Target: an S-layer homology domain-containing protein from Eubacteriales, possibly a single domain of it.

Target sequence: FSPGSTCTQGEILTFLWRAYGSPNPSGKVSGSEYYAVPLQWARERGIISGNLVPKSPCTRSDAVTYLWKLAGSPSAKAASFSDVPASASYAGAVNWAVEQGVTAGTGGGAFSPDSTCTRGQIVSFLYRALG

Starting minibinder sequence: MSKKKKEKIMERFKKYVESLAKELEEIFGEENKEYVEEFKESAEKLVKKIEKIDNDKEFEKAIKIGYKAAFRLYLKILLKYLQ

Computed backbone of the complex, before any changes:
Amino acid sequence: FSPGSTCTQGEILTFLWRAYGSPNPSGKVSGSEYYAVPLQWARERGIISGNLVPKSPCTRSDAVTYLWKLAGSPSAKAASFSDVPASASYAGAVNWAVEQGVTAGTGGGAFSPDSTCTRGQIVSFLYRALG
Amino acid sequence: MSKKKKEKIMERFKKYVESLAKELEEIFGEENKEYVEEFKESAEKLVKKIEKIDNDKEFEKAIKIGYKAAFRLYLKILLKYLQ
Repeated sequence: FSPGSTCTQGEILTFLWRAYGSPNPSGKVSGSEYYAVPLQWARERGIISGNLVPKSPCTRSDAVTYLWKLAGSPSAKAASFSDVPASASYAGAVNWAVEQGVTAGTGGGAFSPDSTCTRGQIVSFLYRALG
Repeated sequence: MSKKKKEKIMERFKKYVESLAKELEEIFGEENKEYVEEFKESAEKLVKKIEKIDNDKEFEKAIKIGYKAAFRLYLKILLKYLQ
């Protein structure tokens, strides 16, 4: 386990897939990488698009968006961050994540939506989100 | 739901829990086996609690919650590694 390593999109989707019971997807699984089944599951759940690059870094906004969508995209009161426009596609997820206590941002009034996450940071997000 | 189907669902959940424990054993090793035992004790209580549910609807709901709860226990133990 490498907690300081940058978490990839495939890695967080695999964590989420396991948290939901490692379900078998109903559609055809493409490829043989460790994330192949999780990726198909995530696509069927509607949390990712077909253009996702599994080996790319997972950002903070990605992480909270996946969690938010898996929770059913609930409405939440607005959180005010200087770096989160109200029109951003992930703004609802940020509001939800703060309301749920998944994160409080990165300090100084910032959420840092484009910052990449370490594997340890993702474990912390998931632990708080699943409680 | 038949008794046999319920037993299959429980066996799948138990195997899932066992796989998480094995991963923790690999991460922590023998010198830190107390963390793995903490996971196993808590997960066993969860398994027994779900296994006692007779109502099919409640059982199916509890299984879904159970996967999330078991994985959350696994994450809790991993966080001790990070500290």

All structures and effects described here came from computer prediction, and none was confirmed by experiment.

## Step 1: E23K and I27L

Both mutations lay in the binder's first helix, where Glu23 formed a salt bridge with target Arg18 and Ile27 rested against target Phe1. Predicted affinity fell sharply from that of the starting design, the initial baseline. The variant could not be placed reliably on the target. Facing arginine with another positive charge was the likelier cause, although the mutations were not separated.

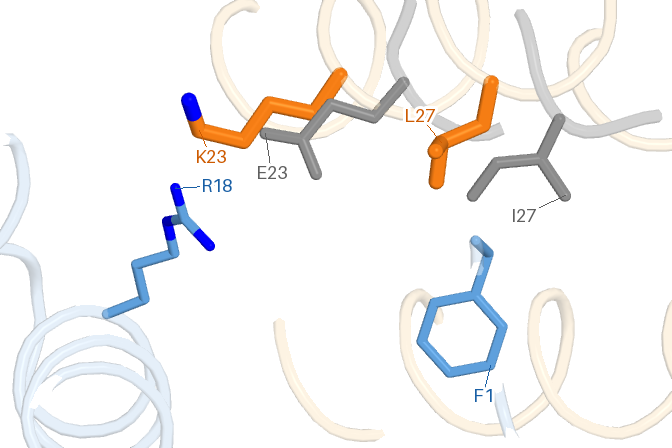
E23K and I27L are shown near target Phe1 and Arg18, with old side chains gray, new ones orange and target residues blue. Each close-up shows one of several predicted models, with close polar atoms joined by dashes; the description keeps to bonds found in a majority of the models.

## Step 2: L79Q

Leu79, in the binder's third helix, lay against target Val123, Ser124 and Tyr127. Predicted binding was reduced with glutamine, which kept only the Tyr127 contact. A polar amide probably covered this largely hydrophobic patch less well than leucine.

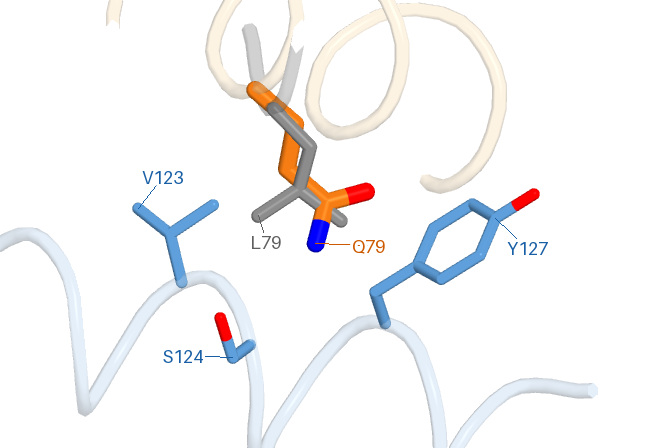
L79Q is shown with target Val123, Ser124 and Tyr127.

## Step 3: E23Q

This mutation neutralized binder Glu23, the salt-bridge partner of target Arg18, while roughly preserving its shape. The variant was expected to be a much weaker binder. Gln23 still touched Arg18 and hydrogen-bonded to it, which suggested that the negative charge had supplied something a neutral hydrogen bond could not.

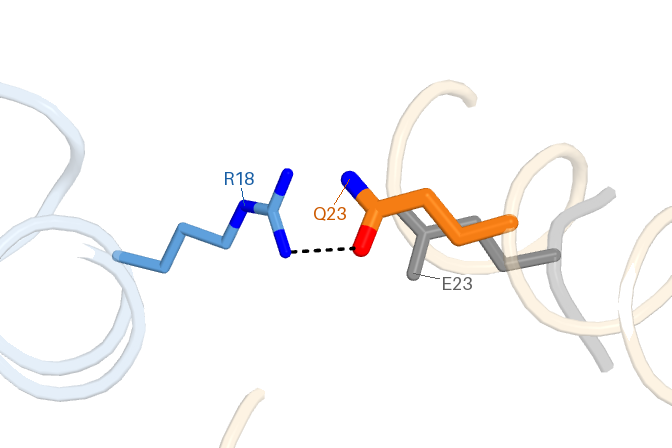
E23Q is shown beside target Arg18.

## Step 4: F71Y

Phe71, in the binder's third helix, sat against target Phe15, Arg18 and Ala19. Adding a hydroxyl was predicted to be damaging. Tyr71 hydrogen-bonded to the Phe15 backbone and touched Arg18, Ala19 and Leu130. However, binder Arg12 lost its hydrogen bond to the target's Gly21 backbone, and binder Lys68 left target Tyr20. Accommodating the hydroxyl may have cost more nearby than its new bond repaid.

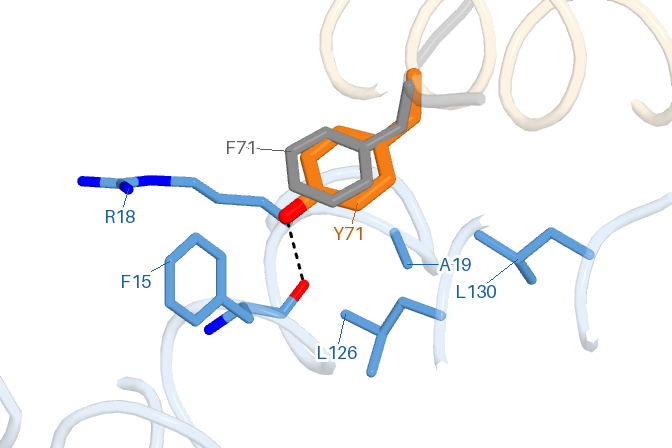
F71Y is shown among target Phe15, Arg18, Ala19, Leu126 and Leu130.

## Step 5: L78V and L82E

Near the binder's C-terminus, Leu78 touched target Phe1 and Val123, while Leu82 touched target Phe1, Pro3 and Gly120. The pair was predicted to be tolerated, with no clear gain, so the baseline stayed. Val78 kept the same partners, whereas Glu82 retained only Pro3. This end of the helix seemed forgiving, perhaps because a terminal glutamate can turn toward water.

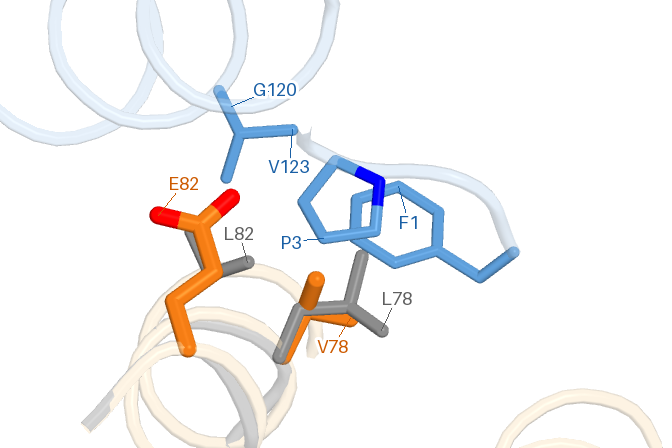
L78V and L82E are shown with target Phe1, Pro3, Gly120 and Val123.

## Step 6: E23Q and F71Y

Two earlier mutations were combined, replacing the binder's Glu23, paired with target Arg18, and Phe71, which met target Phe15, Arg18 and Ala19. Predicted affinity fell, though less steeply than with E23Q alone.

Gln23 touched Arg18 without a hydrogen bond, and Tyr71 again bonded to the Phe15 backbone. Binder Tyr16 gained contact with target Ser22, binder Lys68 lost target Tyr20, and binder Arg72 moved its hydrogen bond from the backbone of target Tyr127 to the side chain. These shifts did not clearly explain why the penalties failed to add up.

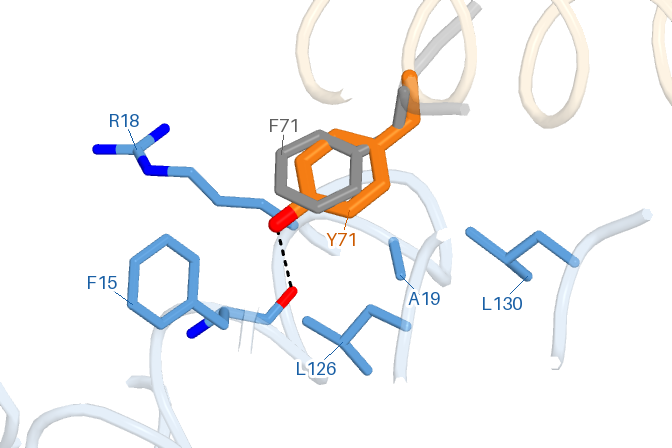
F71Y is shown with target Phe15, Arg18, Ala19, Leu126 and Leu130.

## Step 7: K68I

Lys68, in the binder's third helix, leaned on target Tyr20. With isoleucine there, predicted binding was improved, and this variant became the baseline. Ile68 kept Tyr20 and also reached target Leu130, while its backbone hydrogen-bonded to that of target Ala19. A branched hydrocarbon probably suited these nonpolar neighbours better than a flexible, charged chain and let the helix settle closer.

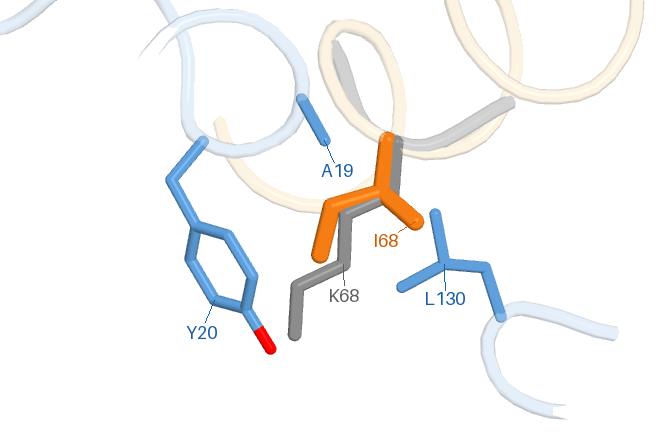
K68I is shown with target Ala19, Tyr20 and Leu130.

## Step 8: I65K

Binder Ile65 belonged to the third helix but had no persistent contact with the target. Predicted binding was essentially unchanged by lysine, and the mutation was not kept. Lys65 also stayed clear of the target, which probably explained why so different a side chain mattered so little.

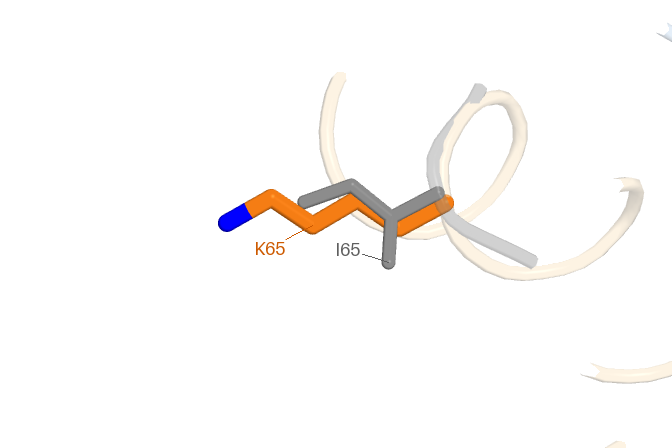
I65K is shown, with no target residue near enough to draw.

## Step 9: K64E

This mutation reversed the charge of neighbouring binder Lys64, which likewise had no lasting partner on the target. Predicted affinity held about level, and the baseline stood. Glu64 found no partner either, suggesting that charge mattered little this far from the interface.

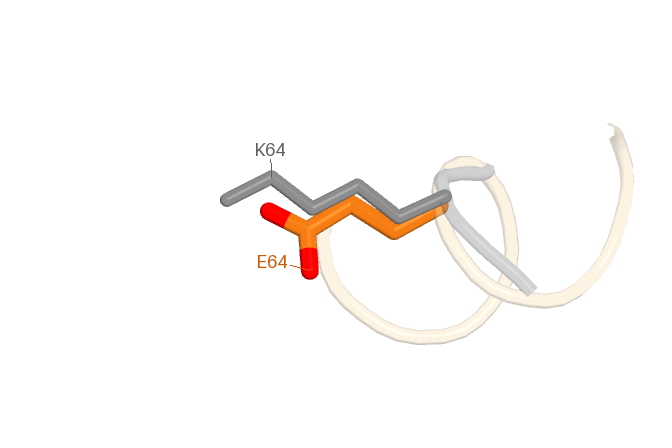
K64E is shown without target residues, none being close enough.

## Step 10: R72V

Arg72, in the binder's third helix, hydrogen-bonded to the backbone of target Tyr127 and lay along Tyr127, Leu130 and Gly131. Valine was predicted to be severely damaging. It touched the same residues but made no hydrogen bond; binder Ile68 also lost target Leu130, and binder Leu79 lost target Ser124. A long, positive donor probably suited the exposed carbonyls where the target's helix ended.

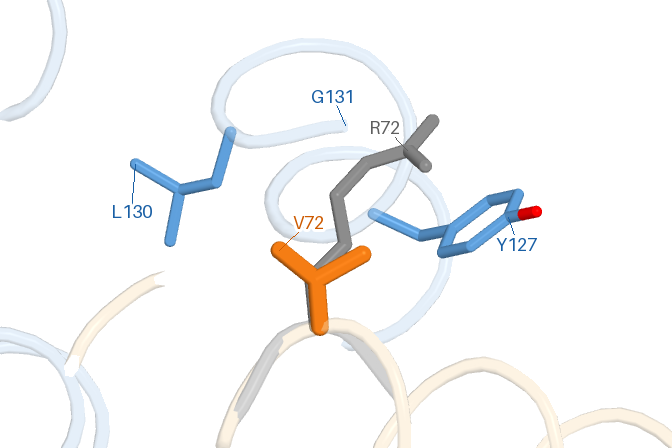
R72V is shown with target Tyr127, Leu130 and Gly131.

## Step 11: L46V and K76E

Binder Leu46, in the second helix, made no consistent target contact, while Lys76, in the third, rested on target Tyr127. The double mutant was expected to be a weaker binder. Val46 remained away from the target and Glu76 still touched Tyr127, but binder Ile68 lost its backbone bond to target Ala19. Either a negative charge beside the aromatic ring or altered packing within the binder could have been responsible.

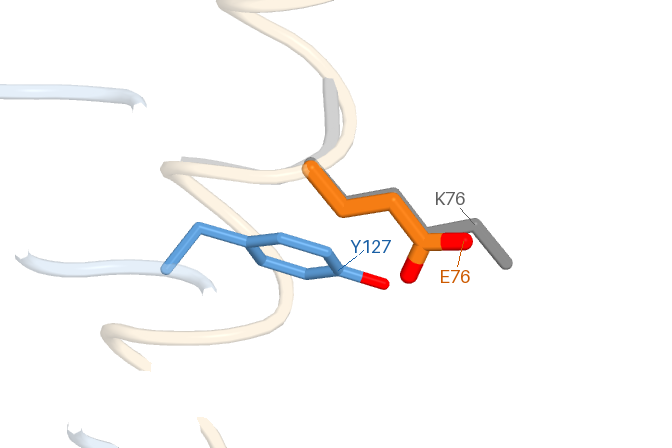
K76E is shown beside target Tyr127.

## Step 12: F71D and R72S

Binder Phe71 covered target Phe15, Arg18 and Ala19, and binder Arg72 engaged target Tyr127, Leu130 and Gly131. Replacing both greatly reduced predicted binding. No dependable bound arrangement emerged. Losing the aromatic ring and the long hydrogen-bond donor together plausibly hollowed out the centre of the interface, though the share of each was unknown.

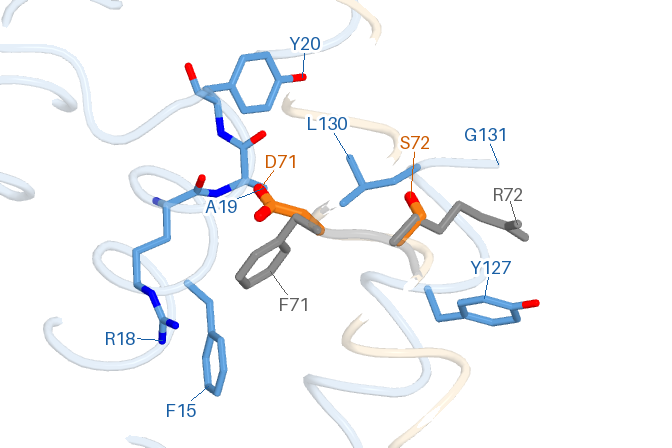
F71D and R72S are overlaid on the baseline's pose, with target Phe15, Arg18, Ala19, Tyr20, Tyr127, Leu130 and Gly131.

## Step 13: E23S and Y74Q

Both original binder residues bordered target Arg18: Glu23 through its salt bridge, and Tyr74, in the third helix, with only a glancing contact. Predicted affinity dropped steeply. The variant's position on the target was too uncertain to assign contacts. Losing the negative charge fitted step 3, but removing the tyrosine ring may also have contributed.

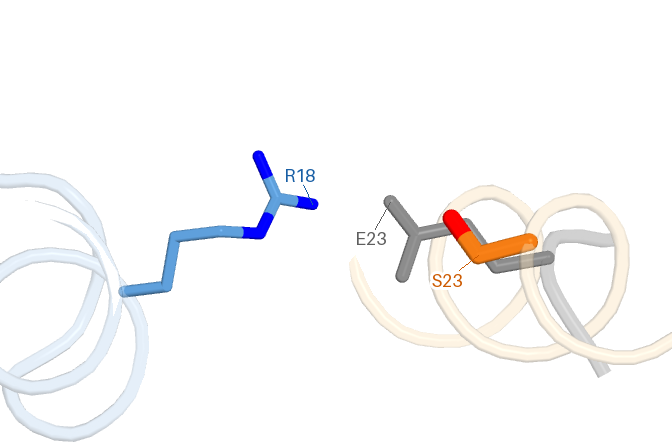
E23S is shown near target Arg18.

## Step 14: Y16Q and L82M

Tyr16, in the binder's first helix, hydrogen-bonded to the backbone of target Arg18 and touched Arg18 and Gly21. Binder Leu82 met target Phe1, Pro3 and Gly120. Together the mutations were predicted to be advantageous, and both joined K68I in the baseline.

Gln16 gave up the ring's packing but kept the backbone bond and added a hydrogen bond to target Ser22. Met82 retained leucine's partners. The amide may have suited the polar loop, or flexible methionine may have fitted more snugly; neither mutation was tried alone.

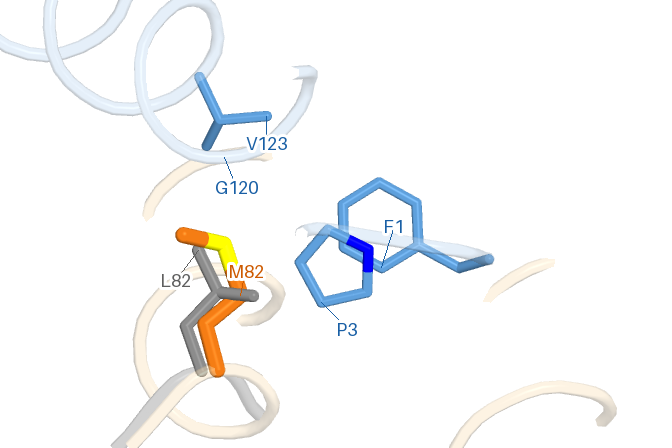
L82M is shown with target Phe1, Pro3, Gly120 and Val123.

## Step 15: L75H and L79N

These binder leucines lay a helical turn apart, Leu75 against target Val123, Leu126 and Tyr127, and Leu79 against Val123, Ser124 and Tyr127. The result was expected to be a far weaker binder. It had no well-defined placement on the target. Polar side chains were probably poor partners for this hydrophobic stripe, consistent with step 2, although the effect of L75H was not isolated.

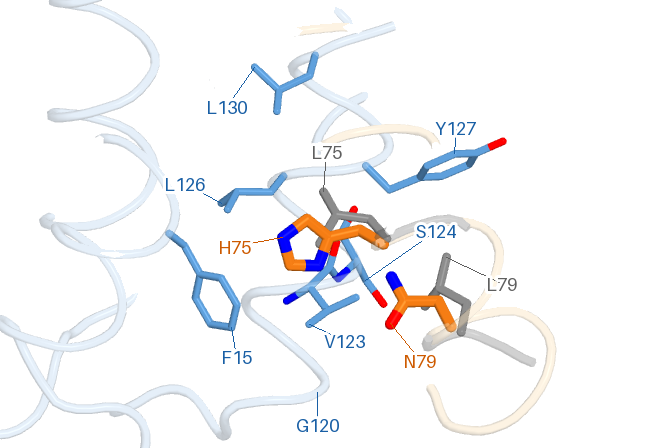
L75H and L79N are overlaid on the baseline's pose, with target Phe15, Gly120, Val123, Ser124, Leu126, Tyr127 and Leu130.

## Step 16: K76R

Binder Lys76, lying against target Tyr127, was exchanged for arginine. The mutation was predicted to be tolerated, without a benefit, and was not adopted. Arg76 kept the contact, so either long, positive side chain seemed adequate beside the ring.

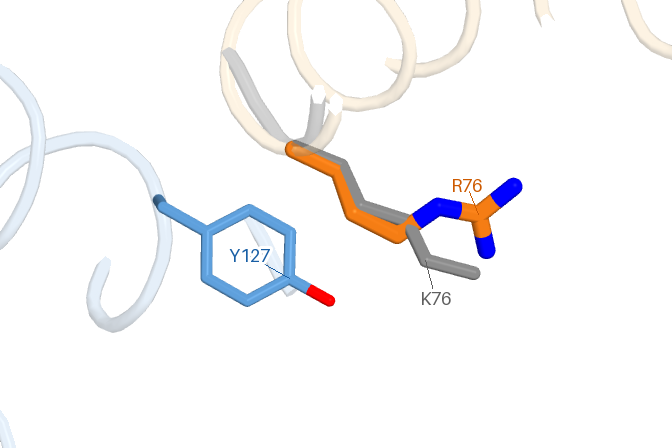
K76R is shown next to target Tyr127.

## Step 17: K33P and R72K

Lys33, in the binder's second helix, had no regular target partner, whereas binder Arg72 bonded to the target's Tyr127 backbone and touched Tyr127, Leu130 and Gly131. Predicted binding was about unchanged, leaving the baseline in place. Pro33 stayed out of the interface. Lys72 touched Tyr127 and hydrogen-bonded to the Leu130 backbone instead, apparently filling the donor role that valine could not.

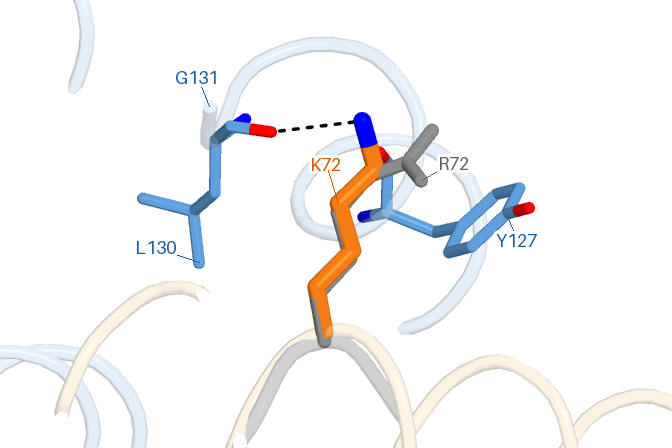
R72K is shown with target Tyr127, Leu130 and Gly131.

## Step 18: I27V

This mutation trimmed a carbon from binder Ile27, which contacted target Phe1. Predicted affinity hardly moved, so isoleucine was retained. Val27 still reached Phe1, suggesting that a smaller hydrophobic side chain sufficed.

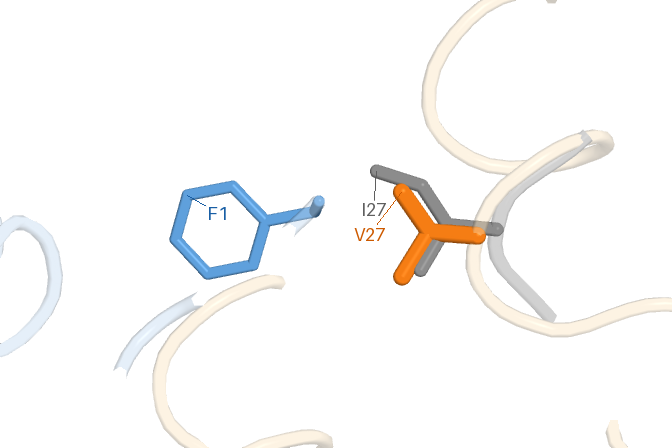
I27V is shown beside target Phe1.

## Step 19: E23R

Arginine replaced binder Glu23, the salt-bridge partner of target Arg18. Predicted binding was reduced. Arg23 lay against Arg18, bringing like charges together. The lost attraction probably mattered, as with the other mutations here, but the contacts did not explain why this drop was milder than that for neutral glutamine on the earlier baseline.

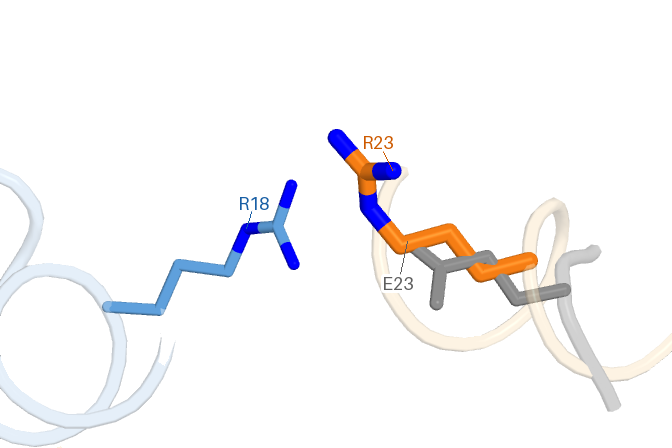
E23R is shown beside target Arg18.

## The resulting design

The best design was the baseline from step 14, carrying Y16Q, K68I and L82M. Its interface was modelled with confidence, and it was expected to be a much stronger binder than the starting design.

Final sequence: MSKKKKEKIMERFKKQVESLAKELEEIFGEENKEYVEEFKESAEKLVKKIEKIDNDKEFEKAIKIGYIAAFRLYLKILLKYMQ

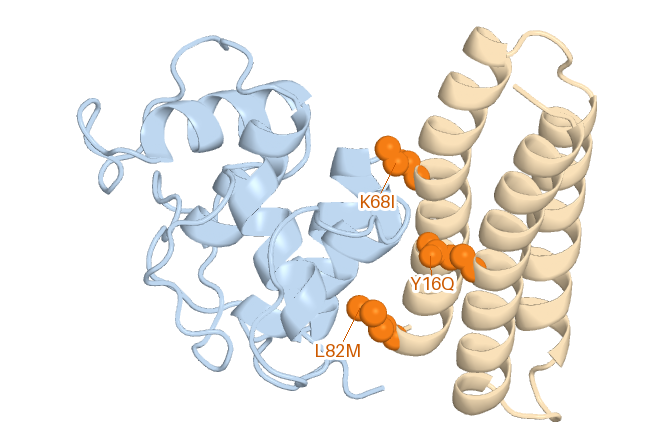
The final complex is shown with the target pale blue, the binder pale orange and the side chains that differ from the start as orange spheres.

## What the predictions favored

The predictions favored a hydrophobic face on the binder's third helix: Phe71 against target Phe15, Arg18 and Ala19; Leu75 and Leu79 over target Val123 and Tyr127; and Ile68 between target Tyr20 and Leu130.

Around that face, they favored negatively charged Glu23 opposite target Arg18 and a long, positive donor, arginine or lysine, at binder position 72 to reach the target's C-terminal backbone. Either also served at binder position 76. Binder Arg12 and Gln16 hydrogen-bonded around the target's Gly21–Ser22 loop, although Arg12 was never varied and Gln16 arrived together with Met82. Binder positions 27, 78 and 82, near target Phe1, were more permissive, and 64 and 65 made little difference.

The changes to avoid, by these predictions, were removing or reversing the charge at binder position 23, adding a hydroxyl at 71, placing a short nonpolar side chain at 72, and making the leucine patch at 75 and 79 polar.